# Nanobody variants against a HicB-like antitoxin domain-containing protein

Target, the HicB-like antitoxin of toxin-antitoxin system domain-containing protein: MQQLNIKVEIFKEDDIYVALCPSLNVSSFGETIEEAKKSLVEALEIFIEECSEMGTLDQVLEESGFTRDNQTWKPRETVIEERVALAI

Starting nanobody, numbered sequentially along the chain: QVQLVESGGGLVQPGGSLRLSCAASGRFFQFFKFNWVRQPPGKGLEWVSGIGPFRGIKTYADSVEGRFTIIRDNDKKMVYLQMTSLKTEDTAVYYCARTFQNHERLYYEGQGTQVTVSS

Computed backbone of the complex, before any changes:
Amino acid sequence: MQQLNIKVEIFKEDDIYVALCPSLNVSSFGETIEEAKKSLVEALEIFIEECSEMGTLDQVLEESGFTRDNQTWKPRETVIEERVALAI
Amino acid sequence: QVQLVESGGGLVQPGGSLRLSCAASGRFFQFFKFNWVRQPPGKGLEWVSGIGPFRGIKTYADSVEGRFTIIRDNDKKMVYLQMTSLKTEDTAVYYCARTFQNHERLYYEGQGTQVTVSS
Repeated sequence: MQQLNIKVEIFKEDDIYVALCPSLNVSSFGETIEEAKKSLVEALEIFIEECSEMGTLDQVLEESGFTRDNQTWKPRETVIEERVALAI
Repeated sequence: QVQLVESGGGLVQPGGSLRLSCAASGRFFQFFKFNWVRQPPGKGLEWVSGIGPFRGIKTYADSVEGRFTIIRDNDKKMVYLQMTSLKTEDTAVYYCARTFQNHERLYYEGQGTQVTVSS
């Protein structure tokens, strides 16, 4: 059985929490952090299942920066996170 | 495999009403956005209406707003388009389409159902 490790970001927007997997651009939400995370896991199951059914899962994961270590897909590691201001 | 089956089309007079149905297979129906798109005779596809995941925000093309209502039933895995005050320009093949967030590769649509509005 293969395993997929993901990074999750949680934001509060108004009265809800949004859970995001940035590398795969999949998100969900809930009234609590735990609900948002649980819903995100369900959303990721959809994404993975449908990519698998199309035969594109490995390609999609590689394009999204994942590397396989044994039976585990691991996300790329963040080296630096910075804010950059752009005039618009 | 995802399958979307439209039904409920037919021949109706101007001013009449029809209700289109879209039966969706698969898991996690509530997570998907659904759209109705139509193709009038000899023309390209035209977006008609959309409904977001869960209870979903409803959106409509200007040409149908006030006359058409999109509805989803997550328990029955059904999407409907209630059409009233039909006009001859509403004649088209109507397709139900399903999308998942902003992932274009997960776009699916059915075979369509014919709606003909004629005196």

All structures and binding effects described here were computed, and none was measured.

## Design 1

This design modeled phenylalanine in place of the binder's Arg27, tyrosine in place of Arg98 and isoleucine in place of Phe100, and it appeared to impair binding severely. The starting nanobody remained the template, the best design so far and the basis for the next.

The arginines had formed salt bridges with target Glu49 and Glu50, respectively, while Phe100 had rested against target Val26, Ala43, Ile46 and Phe47. The variant could not be placed reliably. Losing both charges and shrinking a hydrophobic anchor could each have contributed.

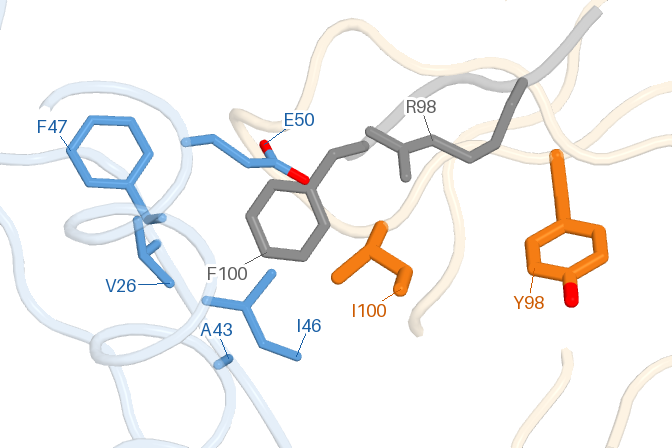
Isoleucine in place of Phe100 and tyrosine in place of Arg98, with old side chains gray, new ones orange, and target Val26, Ala43, Ile46, Phe47 and Glu50 blue. Throughout, dashed lines are the polar contacts of just the one model drawn; only those that persist from model to model count as bonds in the text.

## Design 2

Predicted affinity with asparagine in place of Phe28, tyrosine in place of His103 and alanine in place of Tyr108 was heavily compromised, so the template stayed.

Binder His103 had hydrogen-bonded to the backbone of target Leu24 and Asn25 and lain against Asn25, Val26 and Phe47. Binder Phe28 had contacted target Ile46, whereas Tyr108 had only grazed the target. No dependable complex emerged. Tyrosine may have been too long to reproduce histidine's backbone bonds, though its effect was not isolated.

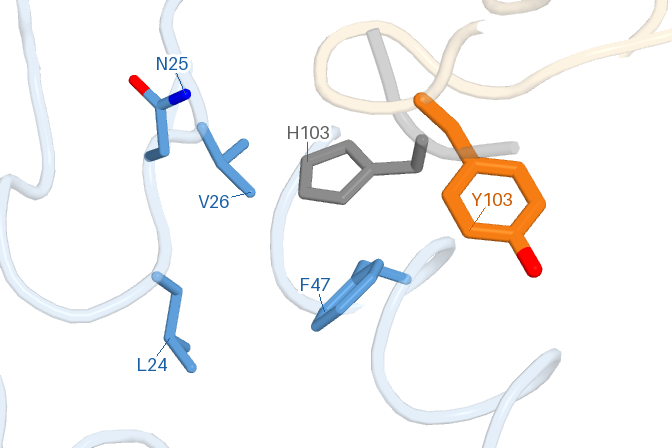
Tyrosine in place of His103, beside target Leu24, Asn25, Val26 and Phe47.

## Design 3

Bearing valine in place of Phe54, isoleucine in place of Arg98 and glycine in place of His103, the binder was predicted to bind far less strongly, and it was set aside.

These substitutions removed the ring lying on target Phe29, the charge paired with target Glu50 and the side chain bonding to the target backbone. With three separate attachments affected and the resulting orientation uncertain, no single cause could be assigned.

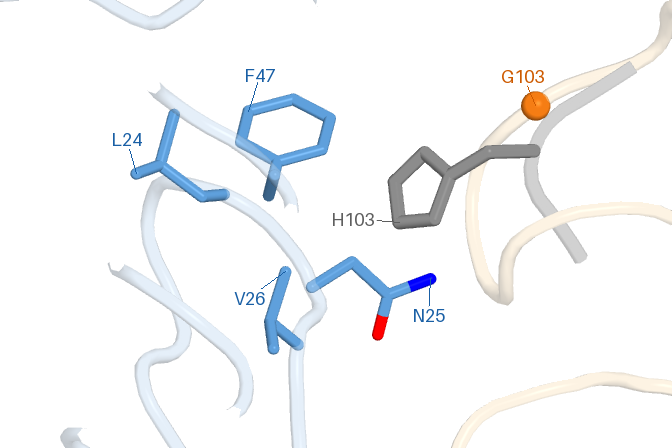
Glycine in place of His103, near target Leu24, Asn25, Val26 and Phe47.

## Design 4

On this prediction, histidine in place of Phe32, isoleucine in place of Gln101 and tryptophan in place of Leu106 would make binding much weaker. None was kept.

Binder Phe32 had touched target Ile46, and Leu106 had sat against target Phe47 and Glu50. Binder Gln101 had met a target strand, contacting Val26 and hydrogen-bonding to the Ser27 backbone. The new arrangement was unresolved, but isoleucine's side chain cannot hydrogen-bond, histidine is more polar than phenylalanine, and tryptophan may have crowded the helix.

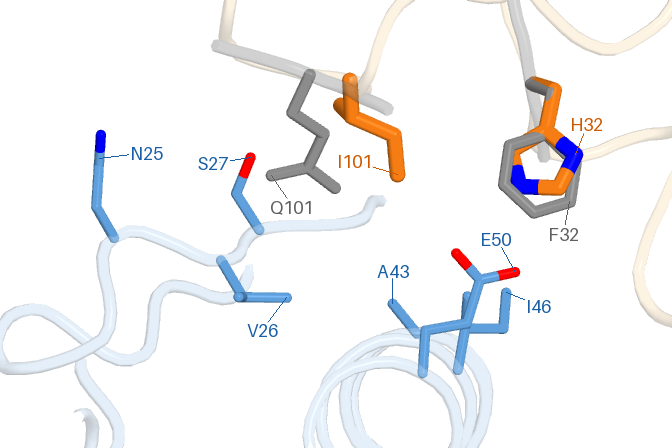
Isoleucine in place of Gln101 and histidine in place of Phe32, overlaid on the template's pose near target Val26, Ser27 and Ile46.

## Design 5

The interaction made with tyrosine in place of Phe31 kept roughly the predicted strength of the template, which was retained.

Both rings lay against Glu42, Ala43 and Ile46 on the target helix. The added hydroxyl made hydrogen bonds to target Ser39 and Glu42. These may only have repaid the cost of taking polar groups away from water, a common reason why extra hydrogen bonds bring no gain.

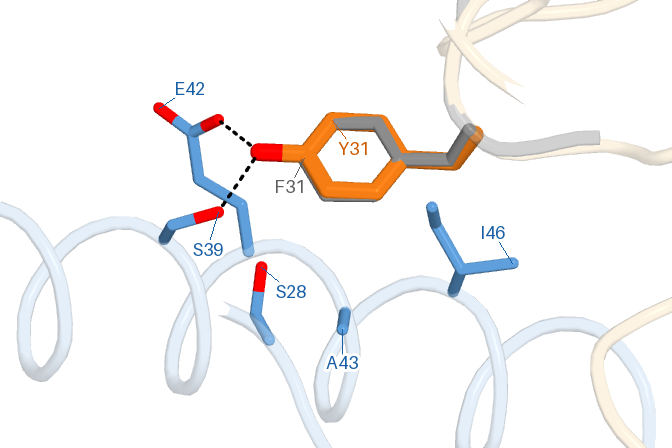
Tyrosine in place of Phe31, with target Ser39, Glu42, Ala43 and Ile46.

## Design 6

Modeled here was tyrosine in place of Arg27, and it appeared to impair binding greatly. Arginine stayed.

Binder Arg27 had paired with Glu49 on the target helix, and neutral tyrosine cannot form that salt bridge. This substitution alone left the binder without a convincing position, suggesting that the charge pair was an important anchor.

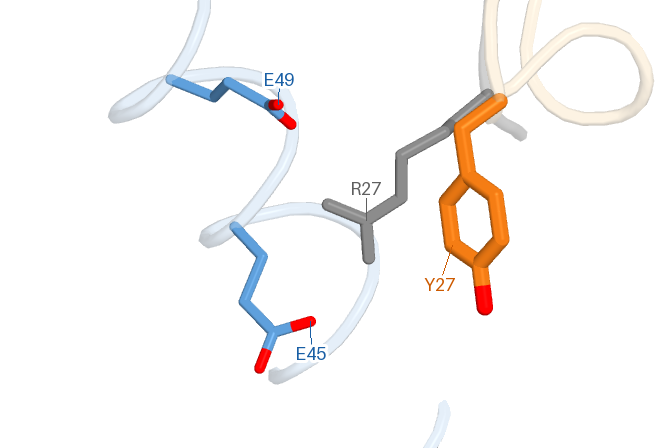
Tyrosine in place of Arg27, overlaid on the template's pose beside target Glu45 and Glu49.

## Design 7

Predicted affinity with glutamate in place of Phe31 was compromised, and the substitution was dropped.

The ring had covered target Glu42, Ala43 and Ile46. Although the variant's contacts could not be read with confidence, glutamate would bring a negative charge close to Glu42 and offer little to the two nonpolar residues.

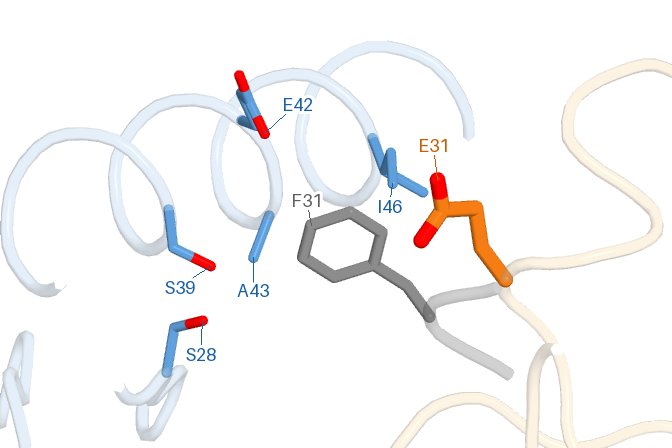
Glutamate in place of Phe31, near target Glu42, Ala43 and Ile46.

## Design 8

With isoleucine in place of Phe31 and leucine in place of Arg105, the binder was expected to bind far less strongly. The template was unchanged.

Binder Arg105 had lain against target Met54 and Val60, and Phe31 against the helix around target Ala43. The variant had no well-defined bound position. Branched isoleucine may have been a poor substitute for a flat ring, but leucine could also have contributed.

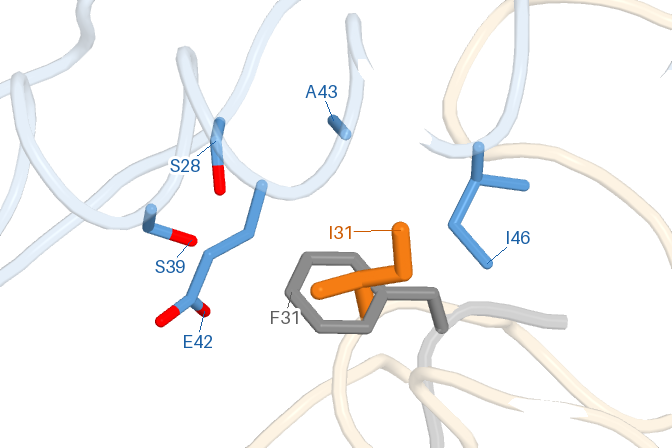
Isoleucine in place of Phe31, near target Glu42, Ala43 and Ile46.

## Design 9

As predicted here, alanine in place of Phe28, isoleucine in place of Gly56 and glutamate in place of Arg105 would make binding stronger. All three entered the new template.

Binder Ala28 still contacted target Ile46, so that contact did not require a ring. Binder position 56 had no consistent contact before or after. Glu105 only brushed target Phe47 and Met54, whereas arginine had packed against Met54 and Val60. These contacts did not explain the gain.

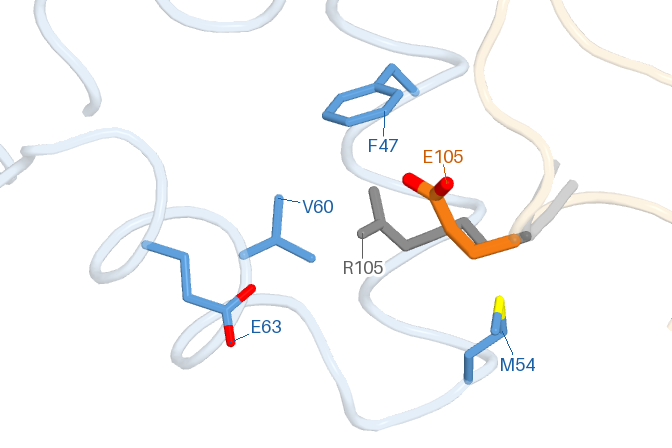
Glutamate in place of Arg105, with target Phe47, Met54, Val60 and Glu63.

## Design 10

The interaction made with tyrosine in place of Phe31, now on the updated template, kept about the same computed strength. Phenylalanine stayed.

Tyrosine preserved the packing against target Glu42, Ala43 and Ile46 and added a hydrogen bond to Glu42. As in design 5, the ring seemed to do the useful work.

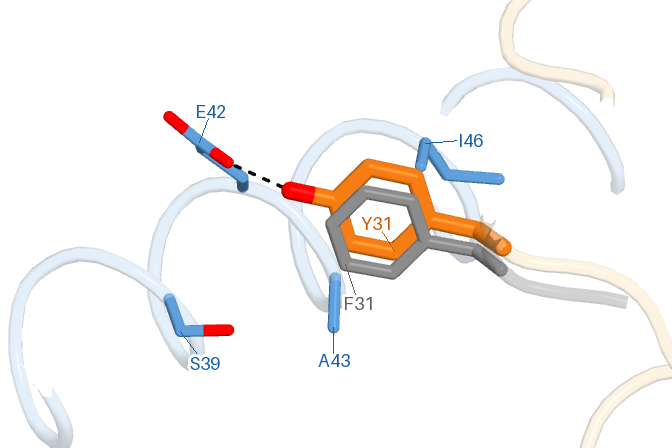
Tyrosine in place of Phe31, beside target Ser39, Glu42, Ala43 and Ile46.

## Design 11

This design modeled glycine in place of Ala28 and tyrosine in place of Phe32, and it appeared to enhance binding. It became the template.

Binder Tyr32 stayed against target Ile46 and hydrogen-bonded to Glu50, which phenylalanine had simply leaned on. Binder Gly28 scarcely reached Ile46, but Arg27 now packed there. Binder Phe54 also gained contact with target Ile16, and Arg55 a salt bridge with target Glu13. The hydroxyl, a loop resettling around glycine, or both may have helped.

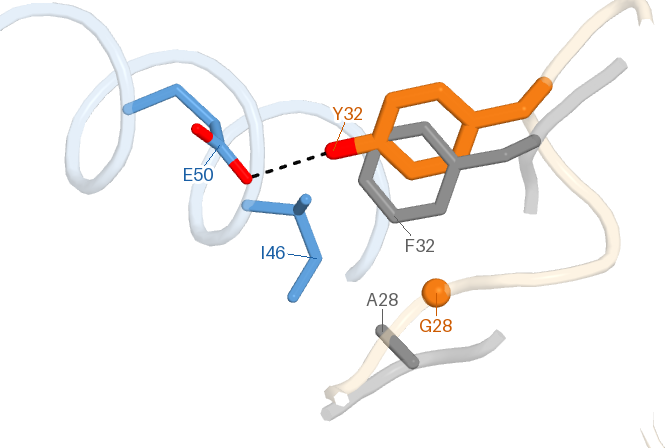
Tyrosine in place of Phe32 and glycine in place of Ala28, with target Ile46 and Glu50.

## Design 12

Predicted affinity with lysine in place of Arg27 and tyrosine in place of Gly28 was badly compromised, and neither was carried forward.

Lysine kept the salt bridge to target Glu49 but lost arginine's packing against Ile46, which the new tyrosine now contacted. Binder Arg55 also lost a salt bridge with target Asp14. Keeping the charge was therefore not enough here: arginine's shape or glycine's small size may have mattered too.

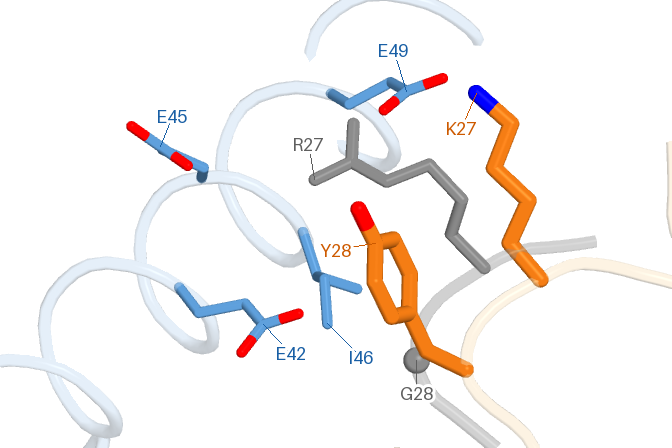
Lysine in place of Arg27 and tyrosine in place of Gly28, near target Glu42, Glu45, Ile46 and Glu49.

## Design 13

Bearing glycine in place of Arg27, histidine in place of Phe54 and leucine in place of Arg98, the binder was computed to bind much less strongly. The template stood.

The arginines serving target Glu49 and Glu50 were both gone, and a more polar ring replaced the one against target Ile16 and Phe29. No trustworthy arrangement resulted, consistent with the earlier designs that removed these positive charges.

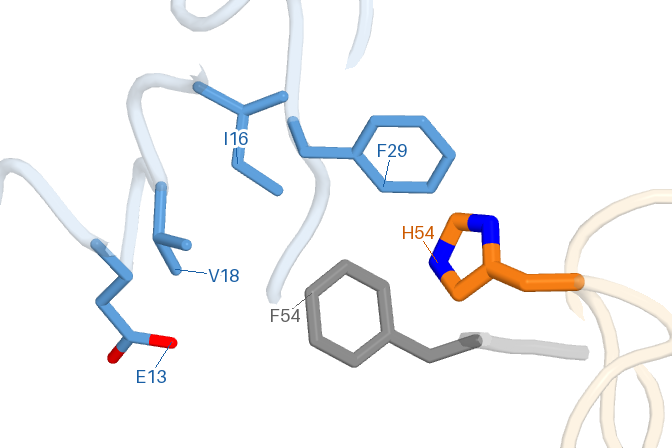
Histidine in place of Phe54, overlaid on the template's pose near target Glu13, Ile16, Val18 and Phe29.

## Design 14

On this prediction, glycine in place of Ile56 would make binding stronger. This return to the starting residue became the template.

Neither residue made lasting contact with the target. Nearby, binder Phe54 gained target Ser28 and lost Ile16, while binder Arg55 lost its salt bridges to target Glu13 and Asp14. The effect was presumably indirect, perhaps because glycine let the loop sit with less strain. It also suggested that isoleucine had not been the helpful part of design 9.

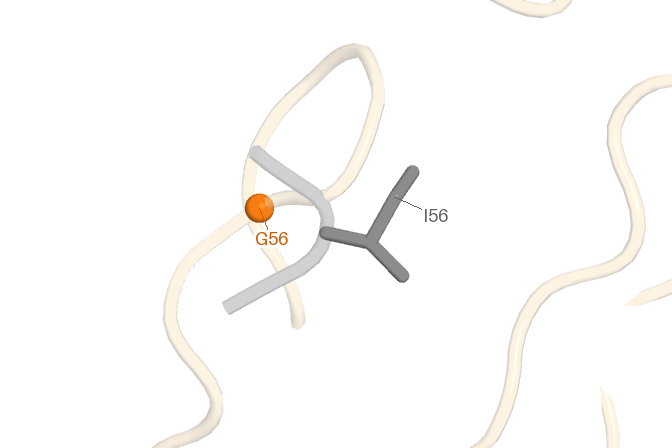
Glycine in place of Ile56, with no target residue close enough to be drawn.

## Design 15

The interaction made with leucine in place of Phe31 and methionine in place of Phe100 lost much of its predicted strength against the template, which was kept.

Both rings had contacted target Ala43 and Ile46, with Phe100 also reaching target Val26 and Phe47. The replacements were still hydrophobic, yet the binder could not be positioned reliably. This patch may favor broad aromatic faces at one or both positions.

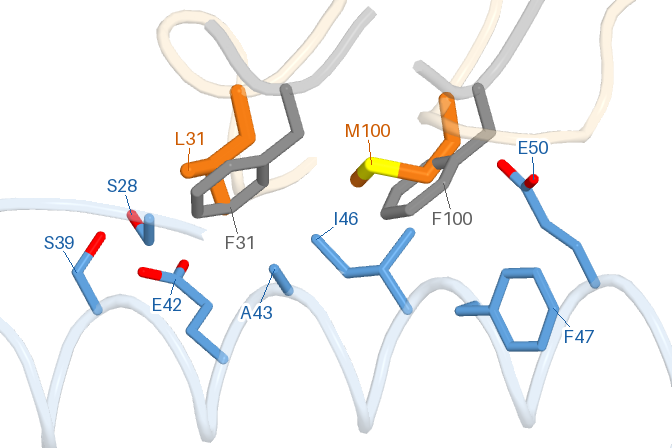
Leucine in place of Phe31 and methionine in place of Phe100, near target Glu42, Ala43, Ile46 and Phe47.

## Design 16

Modeled together, tyrosine in place of Phe31, tyrosine in place of His103 and valine in place of Glu105 appeared to impair binding severely. None was adopted.

Binder Tyr31 again hydrogen-bonded to target Glu42, and position 105 still only skimmed target Met54. Tyr103 contacted target Leu24 and Phe47 and kept the backbone bond to Leu24, but lost the one to Asn25. Because Tyr31 had twice been neutral, that lost bond was a plausible cause, although valine could not be excluded.

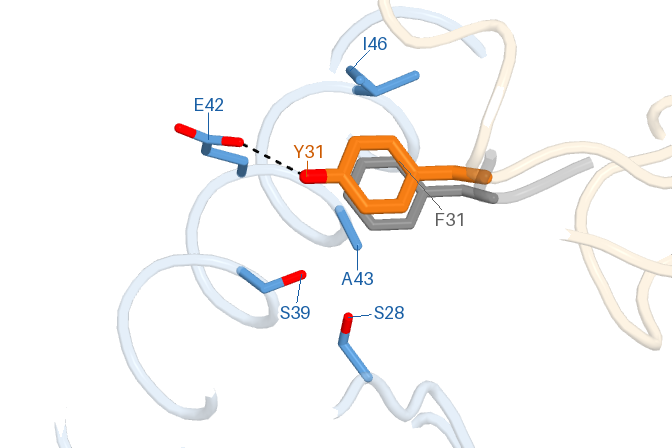
Tyrosine in place of Phe31, with target Glu42, Ala43 and Ile46.

## Design 17

Expected affinity with aspartate in place of Gly28, glycine in place of Phe31 and tryptophan in place of Phe54 was greatly compromised, leaving the template as it was.

The bound geometry was uncertain. Glycine removed the ring covering target Glu42, Ala43 and Ile46, and aspartate added negative charge near an acidic helix. Tryptophan may also have been too bulky where phenylalanine had met target Ser28 and Phe29.

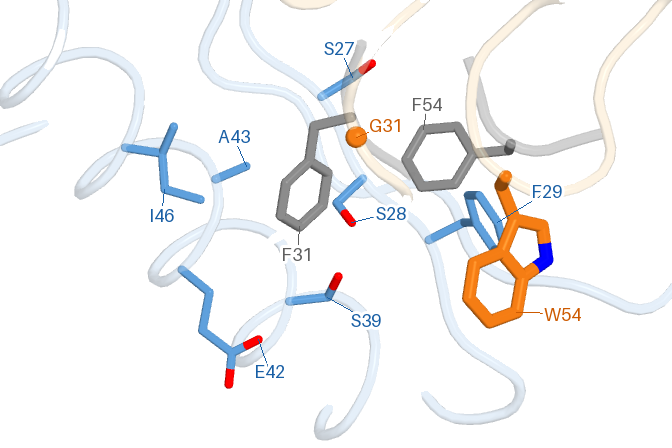
Tryptophan in place of Phe54 and glycine in place of Phe31, near target Ser28, Phe29, Glu42, Ala43 and Ile46.

## Design 18

Carrying valine in place of Gly28 and aspartate in place of Glu105, the binder was predicted to bind far less strongly, and it was not kept.

Binder Val28 packed against target Ile46, while Arg27 lost that contact. Binder Phe54 lost target Ser28, and His103 gained packing against target Asn25. Aspartate, like glutamate, hardly reached target Met54. As in design 12, a larger residue at binder position 28 may have displaced its neighbor from Ile46, though neither design tested this alone.

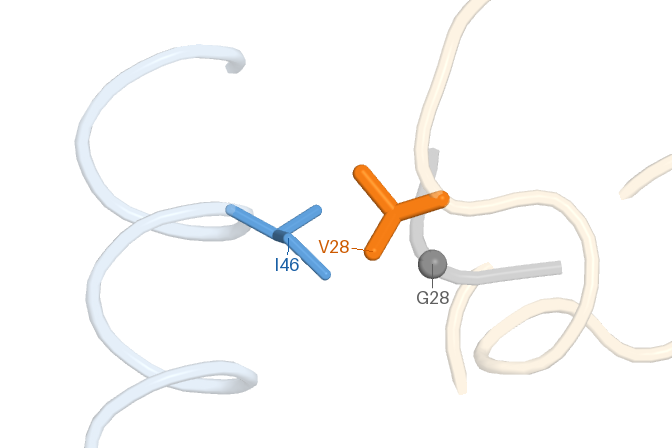
Valine in place of Gly28, beside target Ile46.

## What the target wants from a binder

The best variant was design 14, predicted to bind far better than the start. It carried glycine in place of Phe28, tyrosine in place of Phe32 and glutamate in place of Arg105, and its interface was modeled with confidence.

Final sequence: QVQLVESGGGLVQPGGSLRLSCAASGRGFQFYKFNWVRQPPGKGLEWVSGIGPFRGIKTYADSVEGRFTIIRDNDKKMVYLQMTSLKTEDTAVYYCARTFQNHEELYYEGQGTQVTVSS

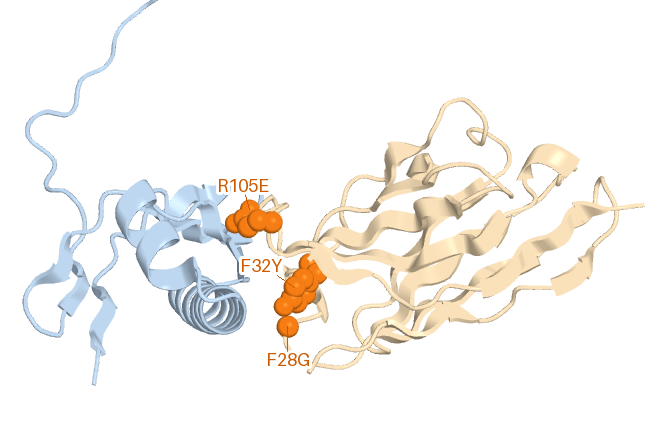
The final complex, with the target pale blue, the binder pale orange and side chains that differ from the start as orange spheres.

The predictions favor aromatic cover for the target's hydrophobic patch of Val26, Ala43, Ile46 and Phe47. Binder Phe31 and Phe100 supplied it, with Leu106 alongside, and tyrosine served about equally well at position 31. Binder Phe54 extended the interface to the target strand at Ser28 and Phe29.

Around that patch, they favor matched polar partners: binder Arg27 for target Glu49, binder Arg98 and Tyr32 for target Glu50, and binder Gln101 and His103 for the target backbone at Ser27, Leu24 and Asn25. Among these contact positions, only 27 and 31 were changed alone, so the other preferences are less certain. Glycine was favored at binder position 56 and, with less direct support, at 28, while Glu105 had no clear contact role.

The predictions argue against removing the arginines that face the acidic helix, replacing the central rings with aliphatic or charged side chains, disturbing His103's backbone bonds, or adding bulk at binder position 28.